A glutamine on a helix of HycH, the formate hydrogenlyase maturation protein from Gammaproteobacteria, marked the spot where two helices of a 66-residue minibinder met its surface. Every structure and outcome described here came from computation rather than measurement, and real binding may differ.

Target sequence: MSETVTFFILNQKFVDDKDAKPETQQLVYYGLAIGHHLGVIDCFKPAMSCPLTRYLEWLALIPSDLARRKLEGIPKYGEIVIDSSHVVLLAKGLAEMADDVEQEFLHWRDQLMTMLEMMQNEPAIQLIVRRLND

Starting binder: SARRNLIRFLGRIFKENSGESSDEFMRLLADEKATVEQVKAVLAKYPISPKMKQSLVDMFTEFFLN

Structure prediction before any mutation:
Amino acid sequence: MSETVTFFILNQKFVDDKDAKPETQQLVYYGLAIGHHLGVIDCFKPAMSCPLTRYLEWLALIPSDLARRKLEGIPKYGEIVIDSSHVVLLAKGLAEMADDVEQEFLHWRDQLMTMLEMMQNEPAIQLIVRRLND
Amino acid sequence: SARRNLIRFLGRIFKENSGESSDEFMRLLADEKATVEQVKAVLAKYPISPKMKQSLVDMFTEFFLN
């Protein structure tokens, strides 16, 4: 009923990186065990939040099949990671969205484009996107 | 349009990295006949890191040439 899709900005500098993966796993463990359960975690900052039903409507407006399928991972799996390797794909797909749609949808497109700019400028930044019960 | 939205996206990245907007860069992006060599030549005029200059060239190529 009140599910949301929330985009969290993660700065990889919170993760002490060696040869191990940037440790989505480590952050997920801390986020899920400590922060997600309580809804508060210093390394996760919500940047954008969409009611799930509205998010699905928004996805339907993205003409690019590749970009839409990446973002459909959230309704399907409950969580996805967006990193700098996805910037070109998503920026192209979002750019193709029609301009004569609801203002809220244009706002979400613009917010995500800004987050993609941040990731291009600082590749250590990732987005953790989750389907949450509110 | 898609092209205009991508030009804006690249323009914002340019401004963030150079500290200023460039009418020359924006006009070049709007030119459908623009080449990689022209983009490199314009970027060379600005204090943008070599890594980011290459990223802008790569994005230009992927957005408009591929």

That glutamine was Gln120. Around it the target offered a nonpolar patch of Val87, Val88, Ala91, Ala95, Met113 and Leu116, bordered by polar residues such as Lys92, Glu96, Glu117 and Asn121. The binder's first helix ran from Glu96 to Asn121, and its fourth helix reached Val88, Ala91, Lys92 and Gln120. Each variant was made from the best design so far, called the parent sequence, and compared with it. All edits were to the binder.

The first variant was R12H+E16L+M59D. On the binder's first helix, Arg12 had formed a salt bridge with target Glu117 and Glu16 had rested against Asn121; on the fourth, Met59 had lain against Gln120. Applied together, these edits were predicted to be detrimental to binding. His12 hydrogen-bonded to Glu117, Leu16 stayed against Asn121, and Asp59 hydrogen-bonded to Gln120. Binder Glu62 gained a salt bridge with target Lys92, while binder Phe9 lost touch with Val87. The new polar contacts may not have repaid the loss of an ion pair and of methionine packing, but no single edit could be blamed.

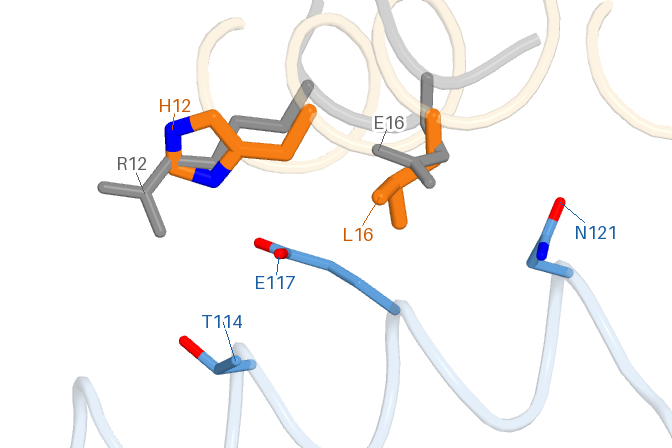
R12H and E16L near target Thr114, Glu117 and Asn121, with old side chains in gray, new ones in orange and target residues in blue. In every panel, a dashed line is a polar contact in that particular model; the text goes by what most predictions agree on, which may be fewer bonds.

F9L changed the middle of the first helix, where Phe9 had touched target Val87, Ala91, Met113, Leu116 and Glu117. Predicted binding worsened sharply, and the variant could not be placed on the target with confidence. Leucine is also hydrophobic, but it is smaller and lacks a flat ring, so it probably could not span the same patch.

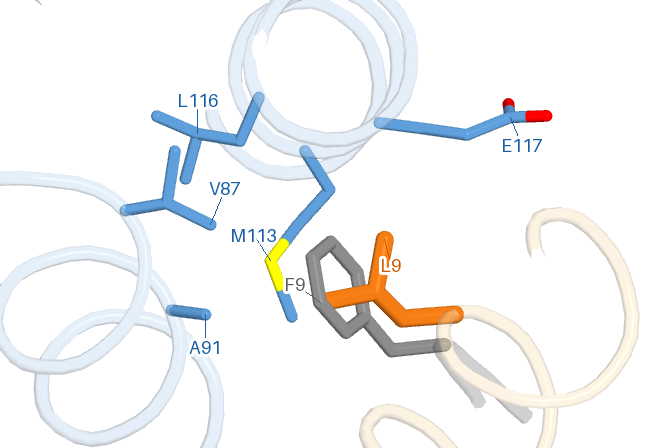
F9L among target Val87, Ala91, Met113, Leu116 and Glu117.

One turn along, I13H replaced an isoleucine that had leaned on target Glu117 and Gln120. Once this edit was made, the modelled interaction was undermined, and no reliable arrangement of the complex emerged. Glutamate and glutamine have nonpolar stems beneath their polar tips, and isoleucine may have suited those better than a polar ring did.

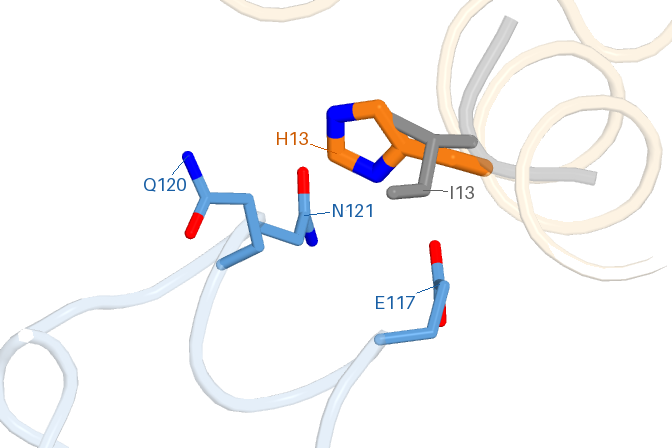
I13H beside target Glu117, Gln120 and Asn121.

E62W lay on the fourth helix, where Glu62 had touched target Val88 and made a backbone hydrogen bond with Lys92. The computed result pointed to a large loss in affinity. The binder's position became uncertain, leaving no new contacts to read. A bulky indole may have crowded this edge of the site, and it also removed a negative charge near the lysine.

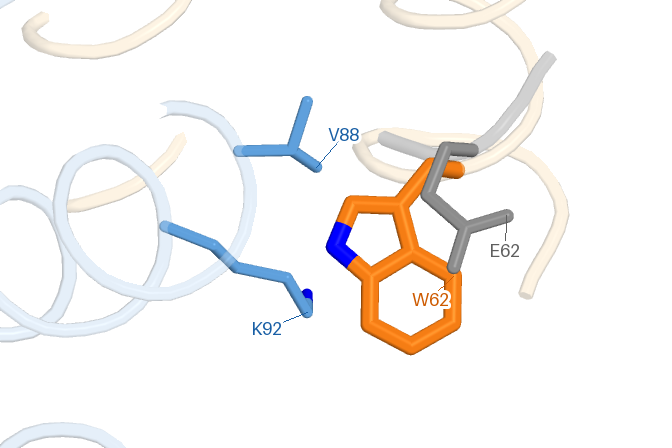
E62W next to target Val88 and Lys92.

A2I enlarged the alanine near the start of the first helix, which had sat against target Glu96. This variant's predicted binding was far weaker than that of the parent sequence, and it had no dependable docked position. Perhaps the helix came too close to the target here to accommodate a branched side chain.

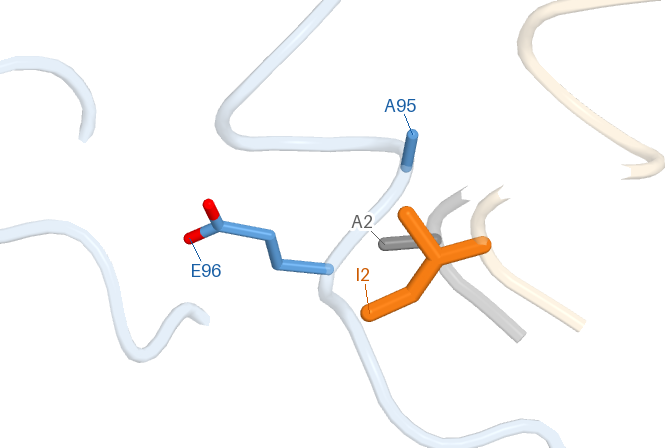
A2I by target Ala95 and Glu96.

S55N altered a fourth-helix serine that had only grazed target Gln120. Against the parent sequence, the predicted advantage went to the parent. Asn55 made the same marginal contact, so the interface did not explain the loss. Asparagine's modest tendency to form helices was one possible factor.

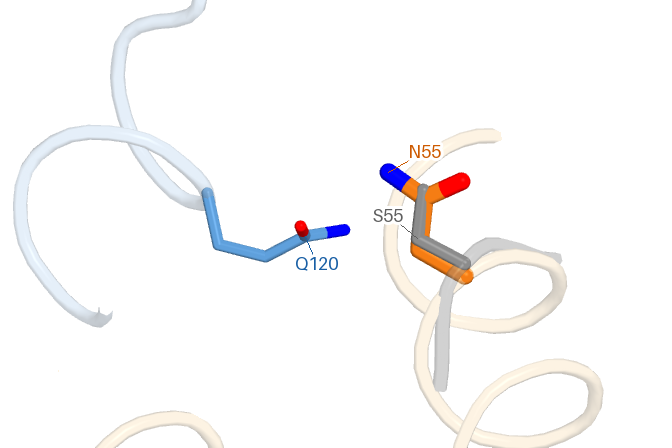
S55N near target Gln120.

L6I+F9I+R12K changed the face of the first helix. Leu6 had covered target Ala95, Phe9 had occupied the patch around Met113, and Arg12 had paired with Glu117. In this binder, the combination was predicted to harm binding, and the model gave no trustworthy placement. Each edit kept its residue's broad chemical class while changing its shape. Losing the ring at position 9 was a plausible cause, given F9L, although the other edits could have contributed.

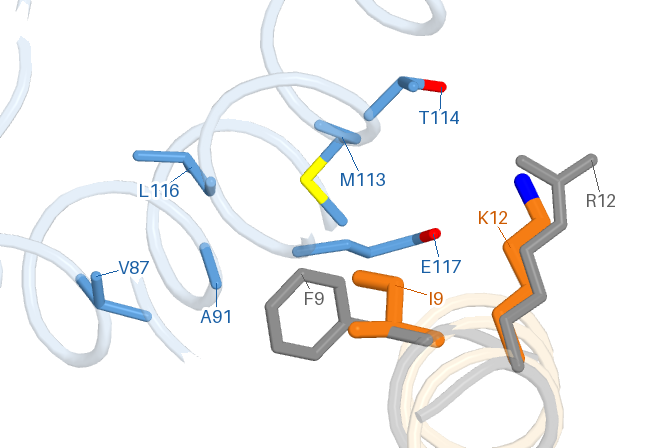
F9I and R12K, with the variant laid onto the parent's pose, near target Val87, Ala91, Met113, Leu116 and Glu117.

N5R replaced a first-helix asparagine that had rested on target Ala95 and hydrogen-bonded to its backbone. Predicted binding improved. Arg5 kept those contacts and reached into the adjoining target loop, adding a hydrogen bond to the backbone of Met97 and a salt bridge with Asp99. It also lay against target Arg109, despite their like charges. Arginine's length and its several hydrogen-bond donors probably gained more from the loop than that repulsion cost. N5R was carried forward into the parent sequence.

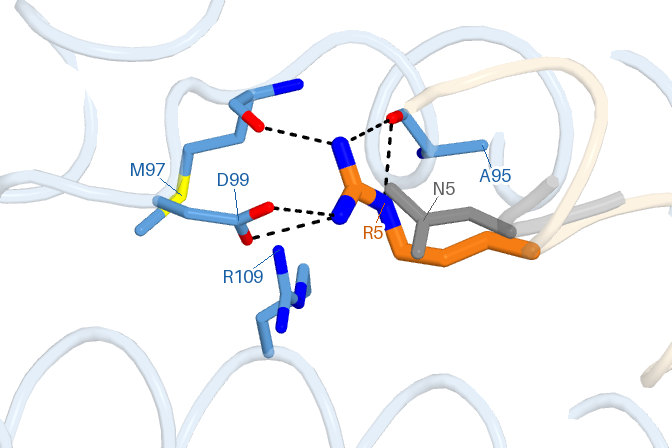
N5R with target Ala95, Met97, Asp99 and Arg109.

R5F+R12L+E16L put hydrophobic residues at three charged positions on the first helix. Arg5 had engaged target Ala95, Met97, Asp99 and Arg109, while Arg12 had lain against Glu117 and Glu16 against Asn121. With these edits in place, the modelled interaction was severely undermined, and the complex could not be resolved with confidence. Phenylalanine could supply neither the hydrogen bonds nor the charge of Arg5, and the leucines faced polar partners, but their separate effects were unknown.

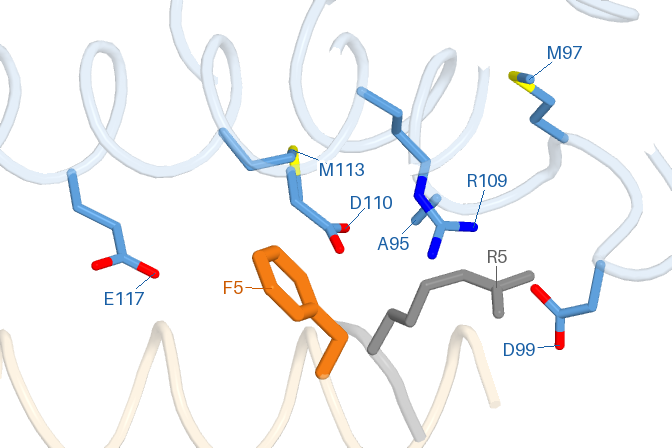
R5F with surrounding target residues, including Ala95, Met97, Asp99 and Arg109.

E16L was then made alone, replacing the glutamate that had rested against target Asn121. The prediction read as a probable loss in affinity. Leu16 still touched Asn121, and binder Ile13 regained contact with Glu117, so the contacts offered no clear explanation. This polar rim may have preferred a side chain with a water-friendly tip. The result also suggested that E16L had contributed to the losses in both earlier variants containing it.

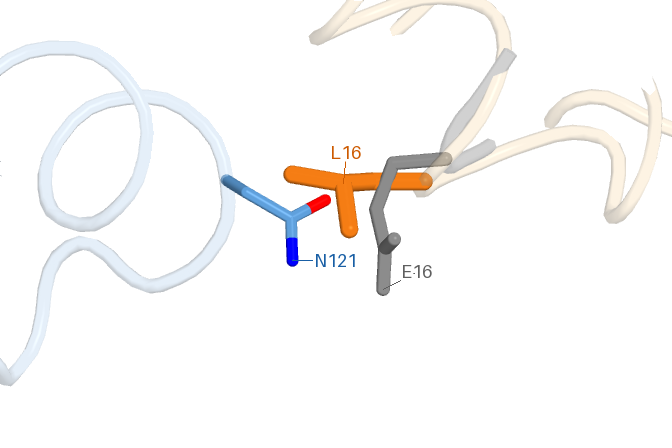
E16L against target Asn121.

L56F changed a fourth-helix leucine that had made no consistent contact with the target. Binding of this variant was computed to be stronger than that of the parent sequence. Phe56 had no regular target partner either, and binder Phe9 lost its contact with Val87, so direct contacts did not account for the gain. The larger ring might have adjusted the packing of the binder's own helices. L56F joined N5R in the parent sequence.

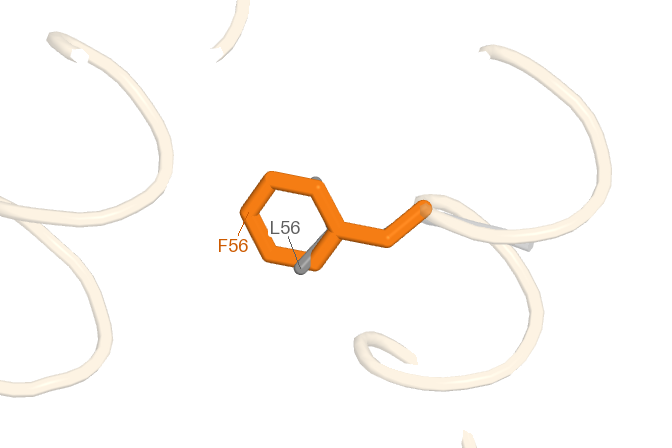
L56F, with no target residue close enough to be drawn.

E16G removed the side chain that had met target Asn121. In predicted binding, the parent sequence held a large advantage, and the variant found no convincing position on the target. Glycine leaves nothing to lay against Asn121 and tends to loosen helices, which might explain why it fared worse than leucine had.

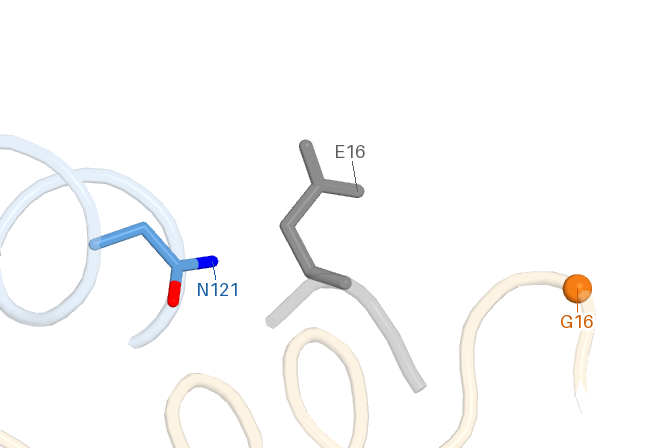
E16G near target Asn121, with the variant laid onto the parent's pose.

M59N shortened the fourth-helix methionine that had lain along target Gln120. The edit was predicted to be highly detrimental to binding. Asn59 hydrogen-bonded to Gln120 and binder Ala2 gained contact with Ala95, but binder Glu62 lost the salt bridge it had by then formed with Lys92. As with Asp59 in the first variant, a hydrogen bond replaced nonpolar packing and the design did worse. A hydrogen bond that competes with water may be worth less than the surface a methionine covers.

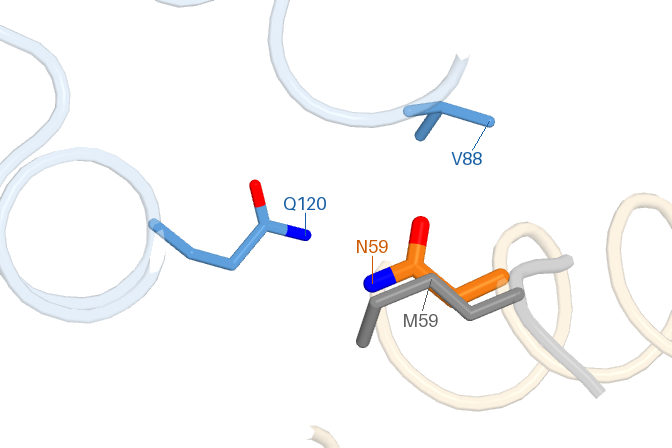
M59N with target Val88 and Gln120.

R5E reversed the charge of the binder arginine that had bonded to the backbone of target Ala95 and Met97 and paired with Asp99. Modelled binding worsened greatly. Glu5 still touched Ala95 and formed a salt bridge with target Arg109, but it lost the backbone hydrogen bonds and sat close to the negative charges of Asp99 and Asp110. Together with N5R, this suggested that the spot favored a positive hydrogen-bond donor, even with Arg109 nearby.

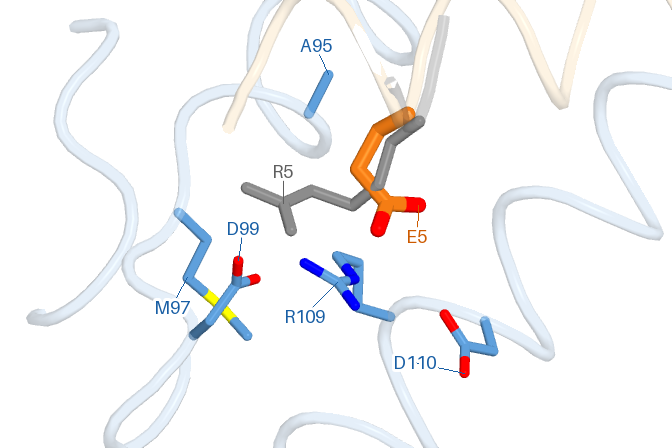
R5E among target Ala95, Met97, Asp99, Arg109 and Asp110.

A2W+N17S+F63R involved both contacting helices. Ala2 had touched target Glu96, Asn17 had hydrogen-bonded to Asn121, and Phe63 had covered Val88, Ala91 and Lys92. Once these edits were made, the predicted interaction was badly weakened, with no credible binding arrangement. Tryptophan may have crowded position 2, as isoleucine seemed to, serine may have fallen short of Asn121, and arginine brought charge to a largely nonpolar spot beside a lysine. The variant could not distinguish among these explanations.

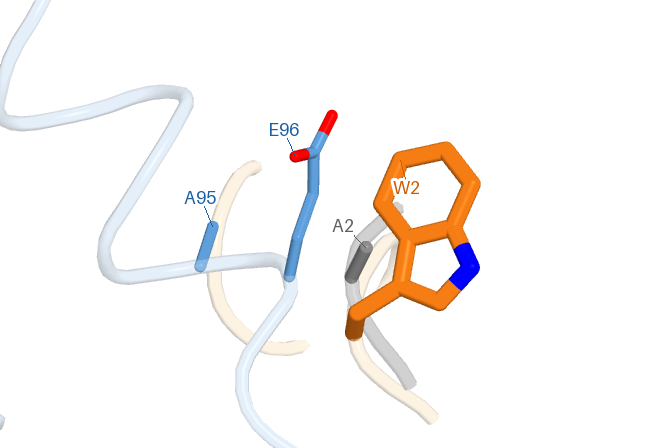
A2W by target Ala95 and Glu96, with the variant laid onto the parent's pose.

M52N replaced a fourth-helix methionine that had just brushed target Gln120. The computed result suggested no real difference in affinity. Asn52 made no lasting contact with the target, and binder Asn17 lost its hydrogen bond to Asn121. Apparently neither that bond nor the methionine had been contributing much. The parent sequence was kept.

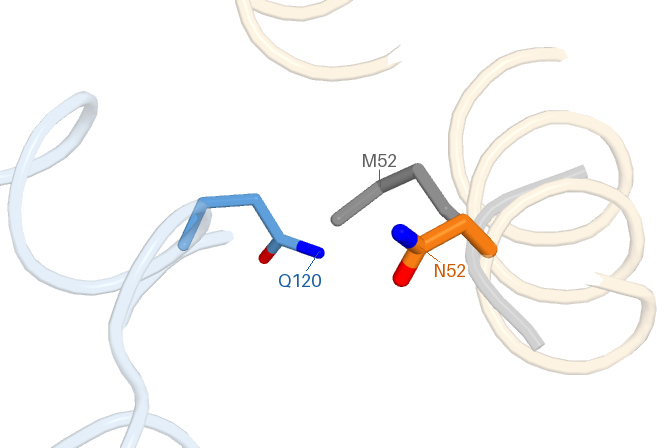
M52N near target Gln120.

E16K+K33S+M52R combined edits in three parts of the binder. Glu16 had rested against target Asn121, Lys33 had sat in a loop with no regular target contact, and Met52 had skimmed Gln120. Predicted binding of this variant was stronger than that of the parent sequence. Lys16 kept the contact with Asn121, and Ser33 still had no consistent partner. Arg52 hydrogen-bonded to the backbone of Gln120 and Asn121, and binder Ser55 gained a hydrogen bond to Gln120. Arginine's reach offered an attractive explanation, since the shorter asparagine had gained nothing there, and lysine preserved a long, polar-tipped side chain at position 16. No edit was isolated, however, so the credit belonged to the set, and all three were carried forward.

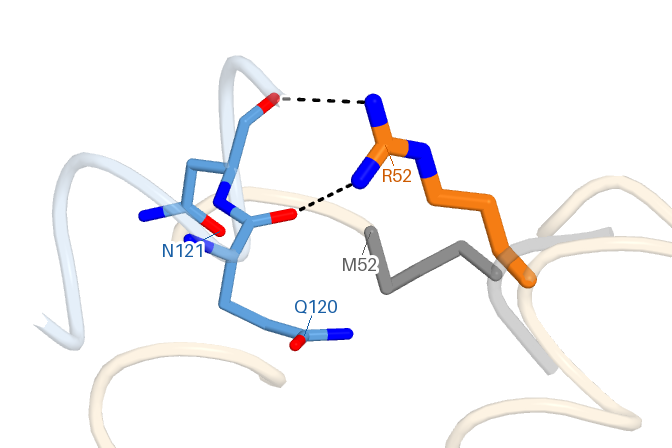
M52R beside target Gln120 and Asn121.

The best design overall therefore carried N5R+E16K+K33S+M52R+L56F. It was predicted to bind far better than the starting binder, and its interface was modelled with confidence.

Final binder: SARRRLIRFLGRIFKKNSGESSDEFMRLLADESATVEQVKAVLAKYPISPKRKQSFVDMFTEFFLN

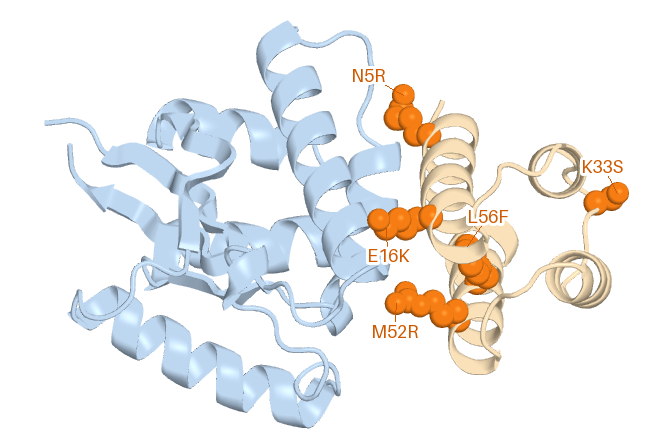
The whole final complex, with the target in pale blue, the binder in pale orange and the side chains that differ from the start as orange spheres.

Taken together, the predictions favored a nonpolar center with long polar side chains at its ends. The center called for an aromatic ring at binder position 9, against target Ala91, Met113 and Leu116, with Ile13 and Met59 lying on Gln120. Leu6 on Ala95, Arg12 on Glu117 and Phe63 on Val88 and Ala91 also stayed, though they were only ever changed in combination. At one end, arginine was favored at position 5, reaching target Asp99 and the backbone of Ala95 and Met97. At the other, Arg52 and Lys16 were favored as part of a set, meeting the target around Gln120 and Asn121. Small residues were preferred at positions 2 and 55, glutamate at 62 beside target Lys92, and phenylalanine at 56, away from direct contact. The predictions argued against bulk at 2 or 62, a smaller aliphatic side chain at 9, negative charge at 5, leucine or glycine at 16, and trading the nonpolar packing at 13 or 59 for a polar group.